Nanobody design against a Secundilactobacillus MIP18 family-like protein

The nanobody covered a largely helical surface near the C-terminus of its target, a MIP18 family-like domain-containing protein from Secundilactobacillus. That surface combined exposed arginines with nonpolar and amide side chains.

Target sequence: MTDETLLKAIQDQLQTVYEPQLMVDVYNLGLIYDITVAAGHCYITMTLPSMGCGCVPQVTDNVQQVCNQVDGISQTTVAVVWQPAWTPAKMNRIARITMQTNRG

Starting nanobody: QVQLVESGGGLVQSGDSLRLSCTASGRPISDLVMGWYRQAPGKRRELVADIETDGDIDYADSVKGRFTISRDNTKDTVYLQMNSLKPEDTAVYYCNAFAYESLSIYWGKGTQVTVSS

Computed backbone of the complex, before any changes:
Amino acid sequence: MTDETLLKAIQDQLQTVYEPQLMVDVYNLGLIYDITVAAGHCYITMTLPSMGCGCVPQVTDNVQQVCNQVDGISQTTVAVVWQPAWTPAKMNRIARITMQTNRG
Amino acid sequence: QVQLVESGGGLVQSGDSLRLSCTASGRPISDLVMGWYRQAPGKRRELVADIETDGDIDYADSVKGRFTISRDNTKDTVYLQMNSLKPEDTAVYYCNAFAYESLSIYWGKGTQVTVSS
């Protein structure tokens, strides 16, 4: 598992990318469906809470940017999928608590 | 719609114990994340403890080993047993409920806990 440390670094970077409607990061929200690294290329499969948000290009560009900052990653491909649809049940505890303390 | 009523707060001395109770109405708590938050003057509201819908429990590091959260679904009540209280535990304690299906957040009015040295 030579990529295990690399995966952790990518996961940490993803926690800096926020979904603009919920104001919680894409990783803790459960929006990241897959992370694969091969030969210095990072492949992200992800979704967003709804297709109607005008934010897809901004969020995907930010994901690409932060993943490219990881030492050992030369390029990142981001694929947005809408199946399975995201539901709030995909949030982890960090996302839930963040949302509760931000929204009141 | 969920309403939360806390009780059990008060003024105590360092080292004392208190037990907070929170009774929910409007829906059964079995499908809710139930928890306790606290807010000291001039500080942000912070998590103290919560119980996930599957029963998984988490505590803030500052209270771990001293505080115990529990719930009784048949009484729609959640409890916080606070042992070995310290002055830094002084805060308003809020009961909280969260419903994943709607992203709904419910707060009680809070109960004051004051720990003197």

Numbering runs sequentially along each chain, without an antibody scheme, and replacements always refer to the binder. Initially, acidic CDR2 residues faced target Arg93 and Arg96, CDR3 covered target Pro88, Met91, Met99 and Gln100, and the framework reached target Ile97, Thr101 and Gly104. Every structure and outcome here was computed, and none was measured in an assay.

Round 1. Val33Ile/Asp50Gly/Phe98Leu altered all three CDRs. Val33 had touched target Arg96, Asp50 had formed salt bridges with target Arg93 and Arg96, and Phe98 had rested against target Met91, Arg96 and Gln100. As I read it, this was a large loss for predicted binding. The variant could not be placed reliably. All three positions bordered the same arginine, but their effects could not be separated.

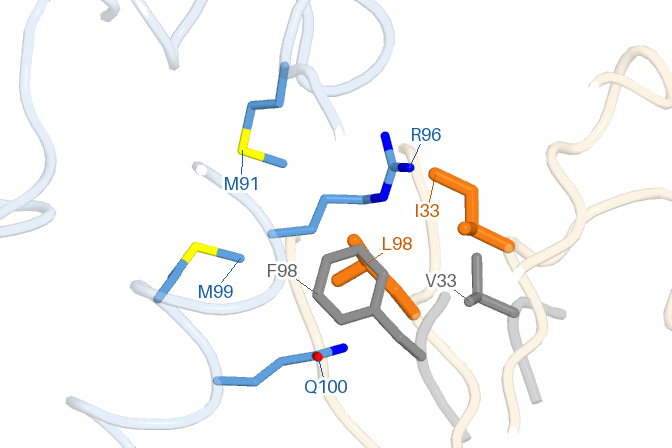
Phe98Leu and Val33Ile beside target Met91, Arg96, Met99 and Gln100, with old side chains gray, new ones orange and target residues blue. Each close-up shows one of several predicted models, with close polar atoms joined by dashes; the description keeps to bonds found in a majority of the models.

Round 2. Phe98Tyr added a hydroxyl to the CDR3 ring lying against target Met91, Arg96 and Gln100. Predicted affinity fell sharply from that of the starting design. No dependable complex emerged, perhaps because the site had neither room nor a hydrogen-bond partner for the hydroxyl.

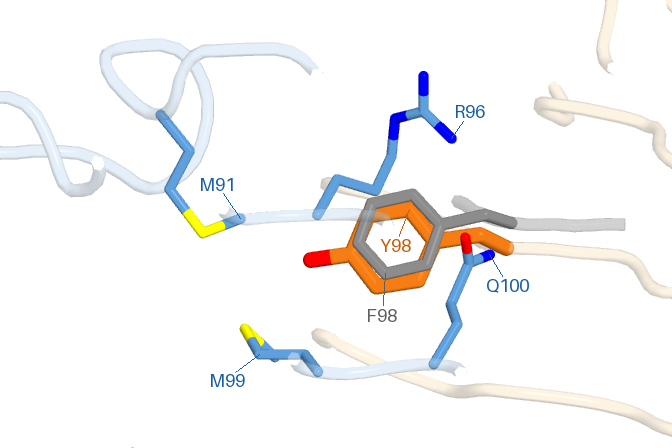
Phe98Tyr with target Met91, Arg96, Met99 and Gln100.

Round 3. Asn96Gly removed a CDR3 side chain that had hydrogen-bonded to target Gln100. Following this replacement, the binder was predicted to bind more strongly, and it became the best design so far. Glycine hardly reached the glutamine, while framework Trp107 gained contact with it and stopped lying against target Gly104. The freed space may have let the tryptophan settle differently.

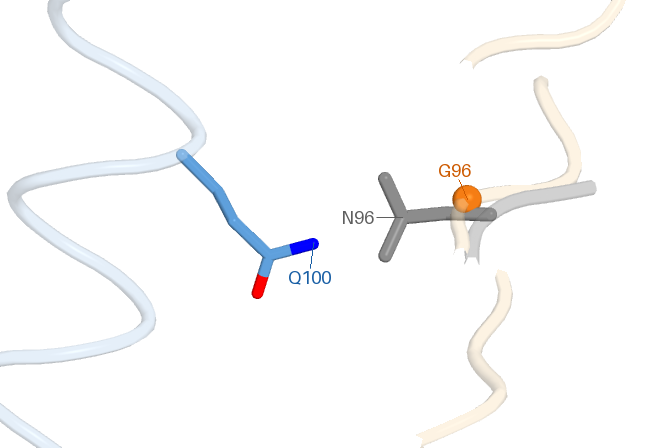
Asn96Gly with target Gln100.

Round 4. Asp50His/Asp56Glu/Ile57Leu reworked CDR2. Asp50 had paired with target Arg93 and Arg96, Asp56 had held Arg93 through a salt bridge and a backbone hydrogen bond, and Ile57 had only grazed it. The model suggested that these replacements greatly hindered recognition. The binding arrangement became uncertain. Losing the charge at position 50 was a plausible cause, though it was not isolated.

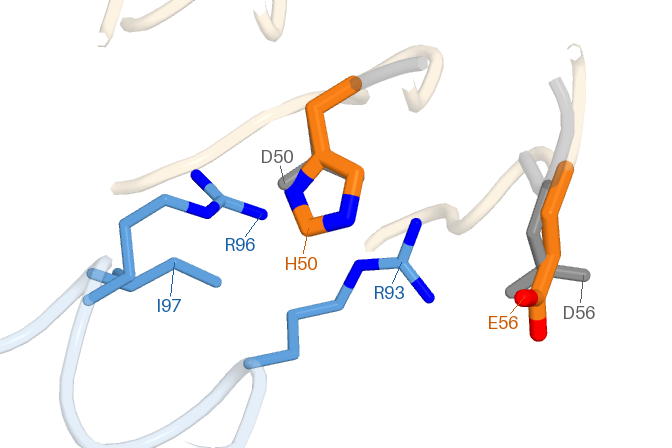
Asp50His and Asp56Glu, laid onto the earlier design's pose, with target Arg93, Arg96 and Ile97.

Round 5. Glu52Asn put a shorter, neutral amide in place of the CDR2 carboxylate paired with target Arg96. In the modelled complex, this was a strongly affinity-reducing change. No trustworthy pose was found. Asparagine gave up both charge and reach, and either could have mattered.

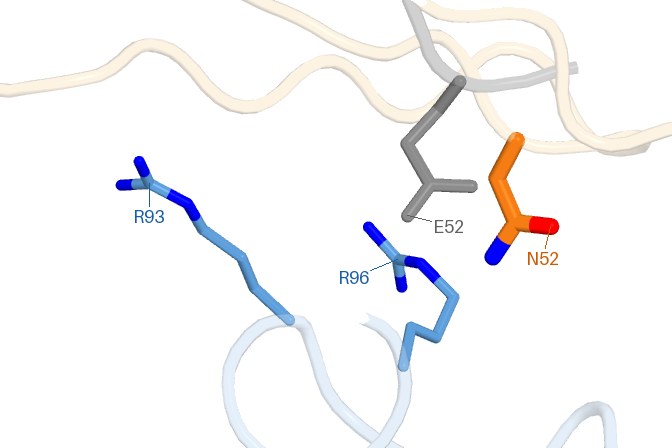
Glu52Asn with target Arg93 and Arg96.

Round 6. Asp56Tyr replaced the CDR2 residue that had made a salt bridge and a backbone hydrogen bond with target Arg93. Computed affinity showed a steep decline from the best design so far. Tyrosine lay against the arginine but kept neither interaction. Binder Asp58 picked up a salt bridge to it, apparently a poor substitute for the original grip.

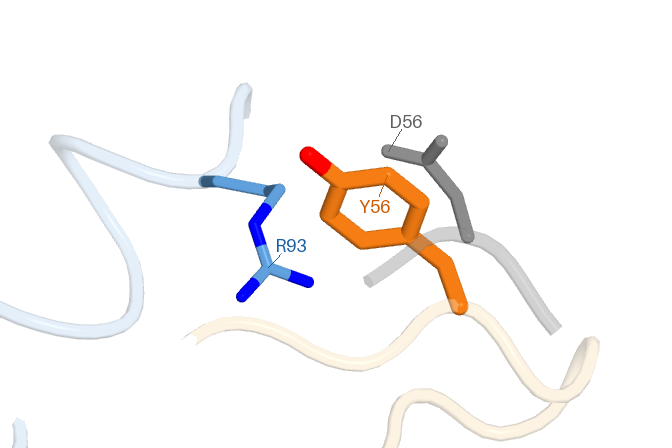
Asp56Tyr with target Arg93.

Round 7. Asp50Tyr placed an aromatic ring where CDR2 had bridged target Arg93 and Arg96. I read this as a large loss for predicted binding. The model could not settle on a complex. Together with the glycine and histidine variants, this suggested that the position needed a compact acid.

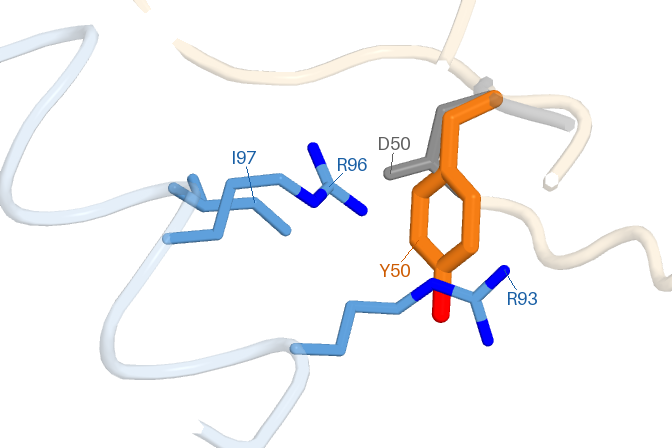
Asp50Tyr, laid onto the earlier design's pose, with target Arg93, Arg96 and Ile97.

Round 8. Asp58Trp enlarged a CDR2 side chain that had leaned against target Arg93. With this modification, predicted affinity fell. Tryptophan still touched the arginine, and binder Tyr100 gained contact with target Pro88. The contacts did not explain the decline, although the bulky ring may have suited this polar patch poorly.

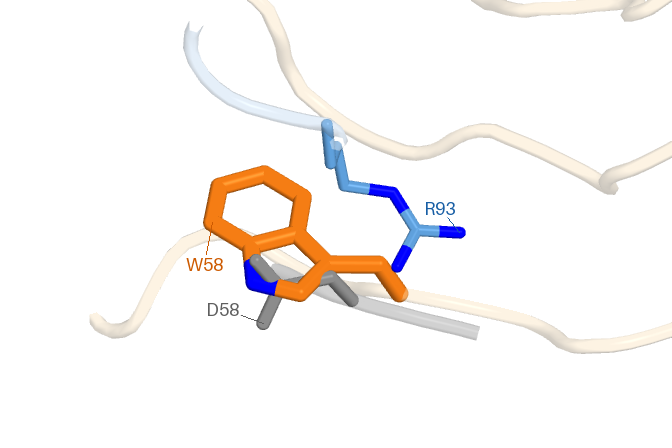
Asp58Trp with target Arg93.

Round 9. Phe98Leu, now on its own, exchanged the CDR3 ring that by then touched target Met91, Arg96, Met99 and Gln100. The resulting binder was expected to bind more weakly. Leucine kept the Arg96 and Met99 contacts but lost the other two, while binder Trp107 returned to target Gly104. The smaller side chain probably filled the site incompletely.

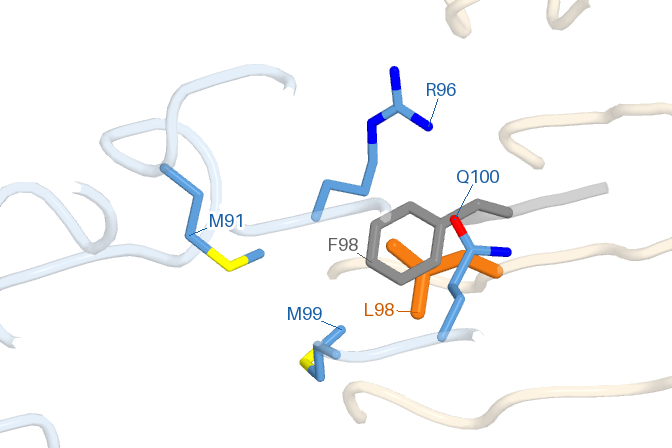
Phe98Leu with target Met91, Arg96, Met99 and Gln100.

Round 10. Phe98Tyr was tried in the Gly96 background, at the ring contacting target Met91, Arg96, Met99 and Gln100. The model suggested that it severely hindered recognition. Again the pose was unreliable, so removing the asparagine had apparently not made the hydroxyl acceptable.

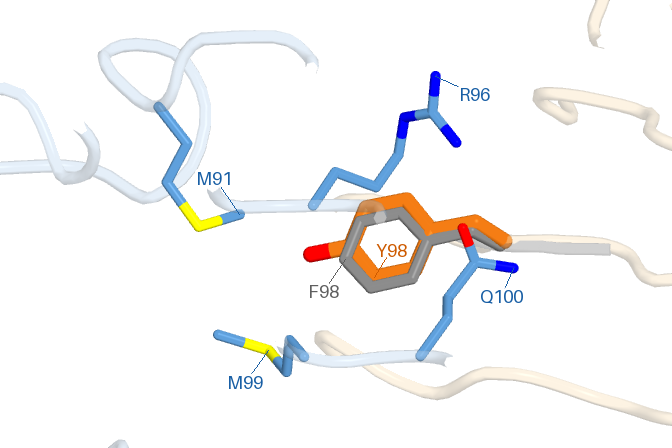
Phe98Tyr, laid onto the earlier design's pose, with target Met91, Arg96, Met99 and Gln100.

Round 11. Asp56Glu/Leu103Ser/Ile105Pro changed CDR2 and CDR3. Asp56 had gripped target Arg93, Leu103 had covered target Pro88 and Met99, and Ile105 had touched target Met99 and Gln100. The combination was predicted to reduce affinity greatly. It yielded no credible placement. Serine removed nonpolar surface, proline constrained the backbone and glutamate lengthened the acid, so any of them could have contributed.

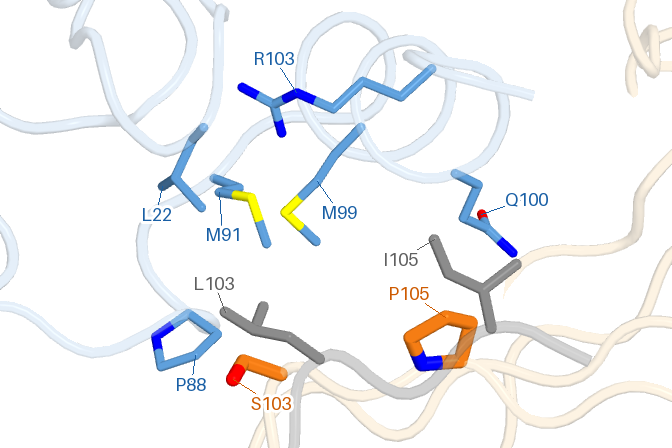
Leu103Ser and Ile105Pro with target Leu22, Pro88, Met91, Met99, Gln100 and Arg103.

Round 12. Phe98His introduced a smaller, polar ring among target Met91, Arg96, Met99 and Gln100. Computed affinity dropped far below that of the best design so far. The complex was poorly defined. Leucine had been less damaging than histidine or tyrosine, suggesting that nonpolar character mattered more here than aromaticity alone.

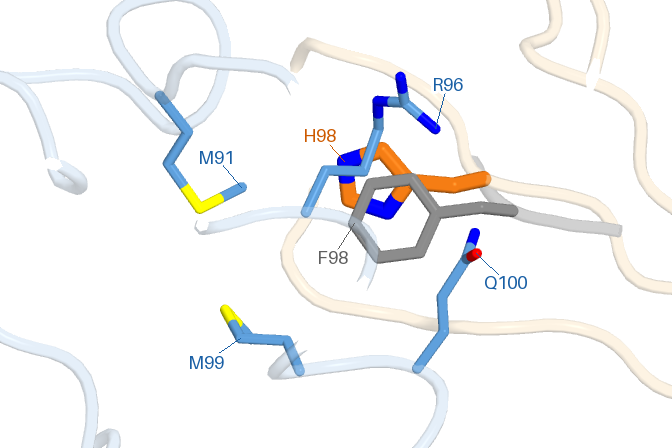
Phe98His with target Met91, Arg96, Met99 and Gln100.

Round 13. Ile105Thr put a small polar side chain where CDR3 had touched target Met99 and Gln100. I read this as a gain for predicted binding, and it was carried forward alongside Gly96. Threonine kept the glutamine contact and lost the methionine. It may have suited the polar surroundings better, though no new contact explained the gain.

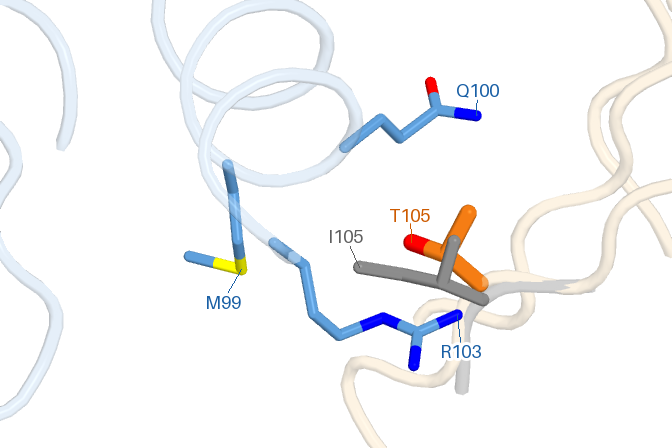
Ile105Thr with target Met99, Gln100 and Arg103.

Round 14. Glu52Met/Tyr100Phe/Thr105Val made three positions less polar. Glu52 had paired with target Arg96, Tyr100 had hydrogen-bonded to that arginine and touched it along with target Pro88 and Met91, and Thr105 had met target Gln100. Predicted affinity held about steady, and the variant was not kept. Methionine lay against target Arg93, phenylalanine kept the tyrosine's packing without its hydrogen bond, and valine touched target Gln100 and Arg103. Binder Leu103 also gained a backbone hydrogen bond to target Arg103. Methionine's length may have served where asparagine's had not, or the other replacements may have offset a loss.

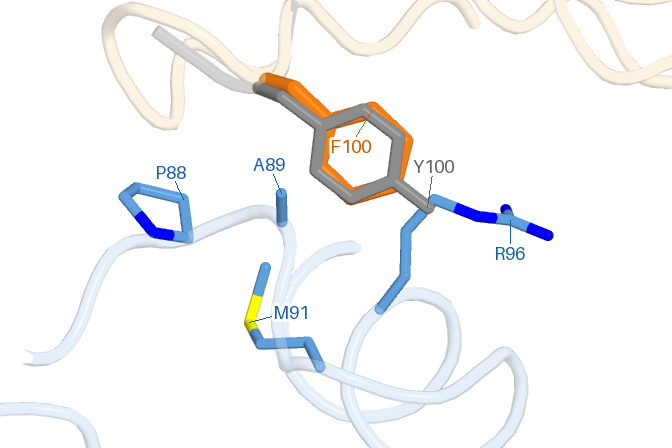
Tyr100Phe with target Pro88, Ala89, Met91 and Arg96.

Round 15. Asp58Asn/Gly96Asn/Tyr100Val neutralized one acid, restored an original residue and removed a ring. Asp58 had touched target Arg93, Gly96 had lacked any steady contact, and Tyr100 had met target Pro88, Met91 and Arg96, hydrogen-bonding to the last. This binder was predicted to bind more strongly, and all three replacements were kept. Asn58 stayed against Arg93, Asn96 regained its hydrogen bond to target Gln100, and Val100 touched only Pro88. Binder Glu52 added packing and a salt bridge with Arg93, while binder Tyr37 traded a hydrogen bond to Gln100 for packing. No single replacement could be credited, but the preferred residue at binder position 96 seemed to depend on its surroundings.

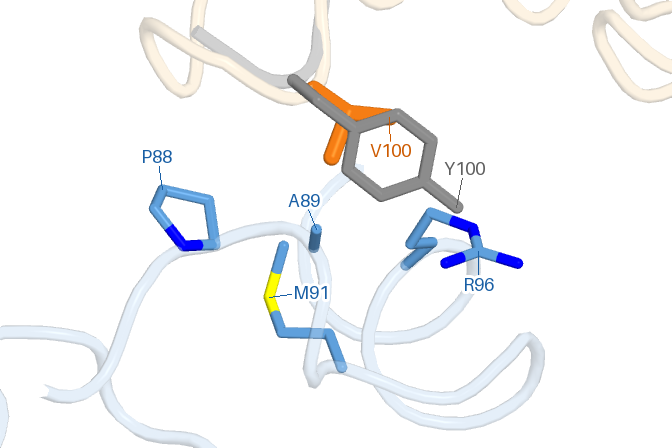
Tyr100Val with target Pro88, Ala89, Met91 and Arg96.

Round 16. Leu103Met lengthened a CDR3 residue that had covered target Pro88, Met91 and Met99 and made a backbone hydrogen bond to target Arg103. The model suggested that it hindered recognition. Methionine kept those interactions and also reached target Leu22 and Trp86, but binder Thr105 no longer lay against Arg103. That loss, or the cost of ordering a flexible side chain, may have outweighed the extra reach.

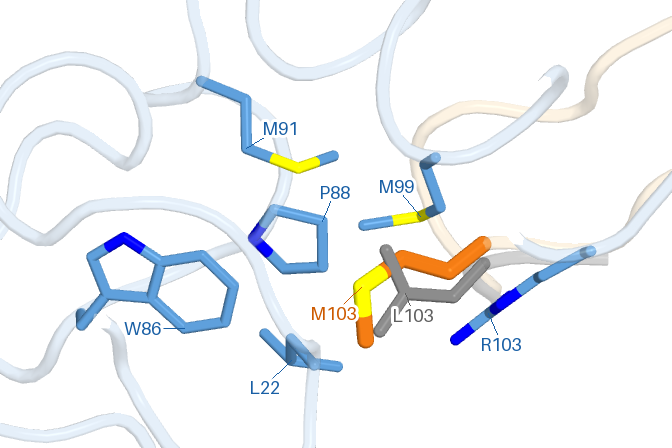
Leu103Met with target Leu22, Trp86, Pro88, Met91, Met99 and Arg103.

The best design overall came from round 15 and differed from the start by Asp58Asn/Tyr100Val/Ile105Thr. Its interface was confidently modelled, and its predicted binding was far better than the starting design's.

Final nanobody: QVQLVESGGGLVQSGDSLRLSCTASGRPISDLVMGWYRQAPGKRRELVADIETDGDINYADSVKGRFTISRDNTKDTVYLQMNSLKPEDTAVYYCNAFAVESLSTYWGKGTQVTVSS

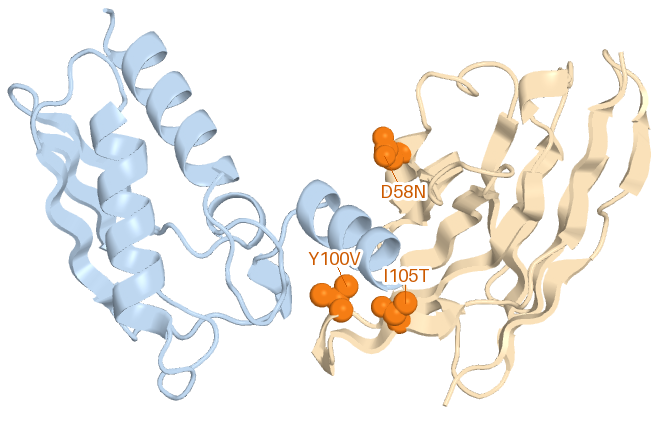
The whole final complex, with the target pale blue, the binder pale orange and side chains that differ from the start as orange spheres.

The predictions favored an acidic CDR2 facing the target's arginines. In the final model, binder Asp50, Glu52 and Asp56 all paired with target Arg93, and Glu52 also reached Arg96. Both aspartates appeared worth preserving, whereas methionine at 52 was tolerated in one combination and position 58 did not need a charge.

Against the target's methionines, the predictions favored nonpolar side chains, namely Phe98 and Leu103, with binder Val100 sufficient beside target Pro88. At the polar end, they favored Thr105, which in the final model hydrogen-bonded to target Gln100 and Arg103. Binder Asn96, Tyr37 and Trp107 also met that glutamine, and Leu47 covered target Ile97. The replacements to avoid on this evidence were bulky aromatics at binder positions 50, 56 and 58, asparagine at 52, polar rings or leucine at 98, and methionine at 103.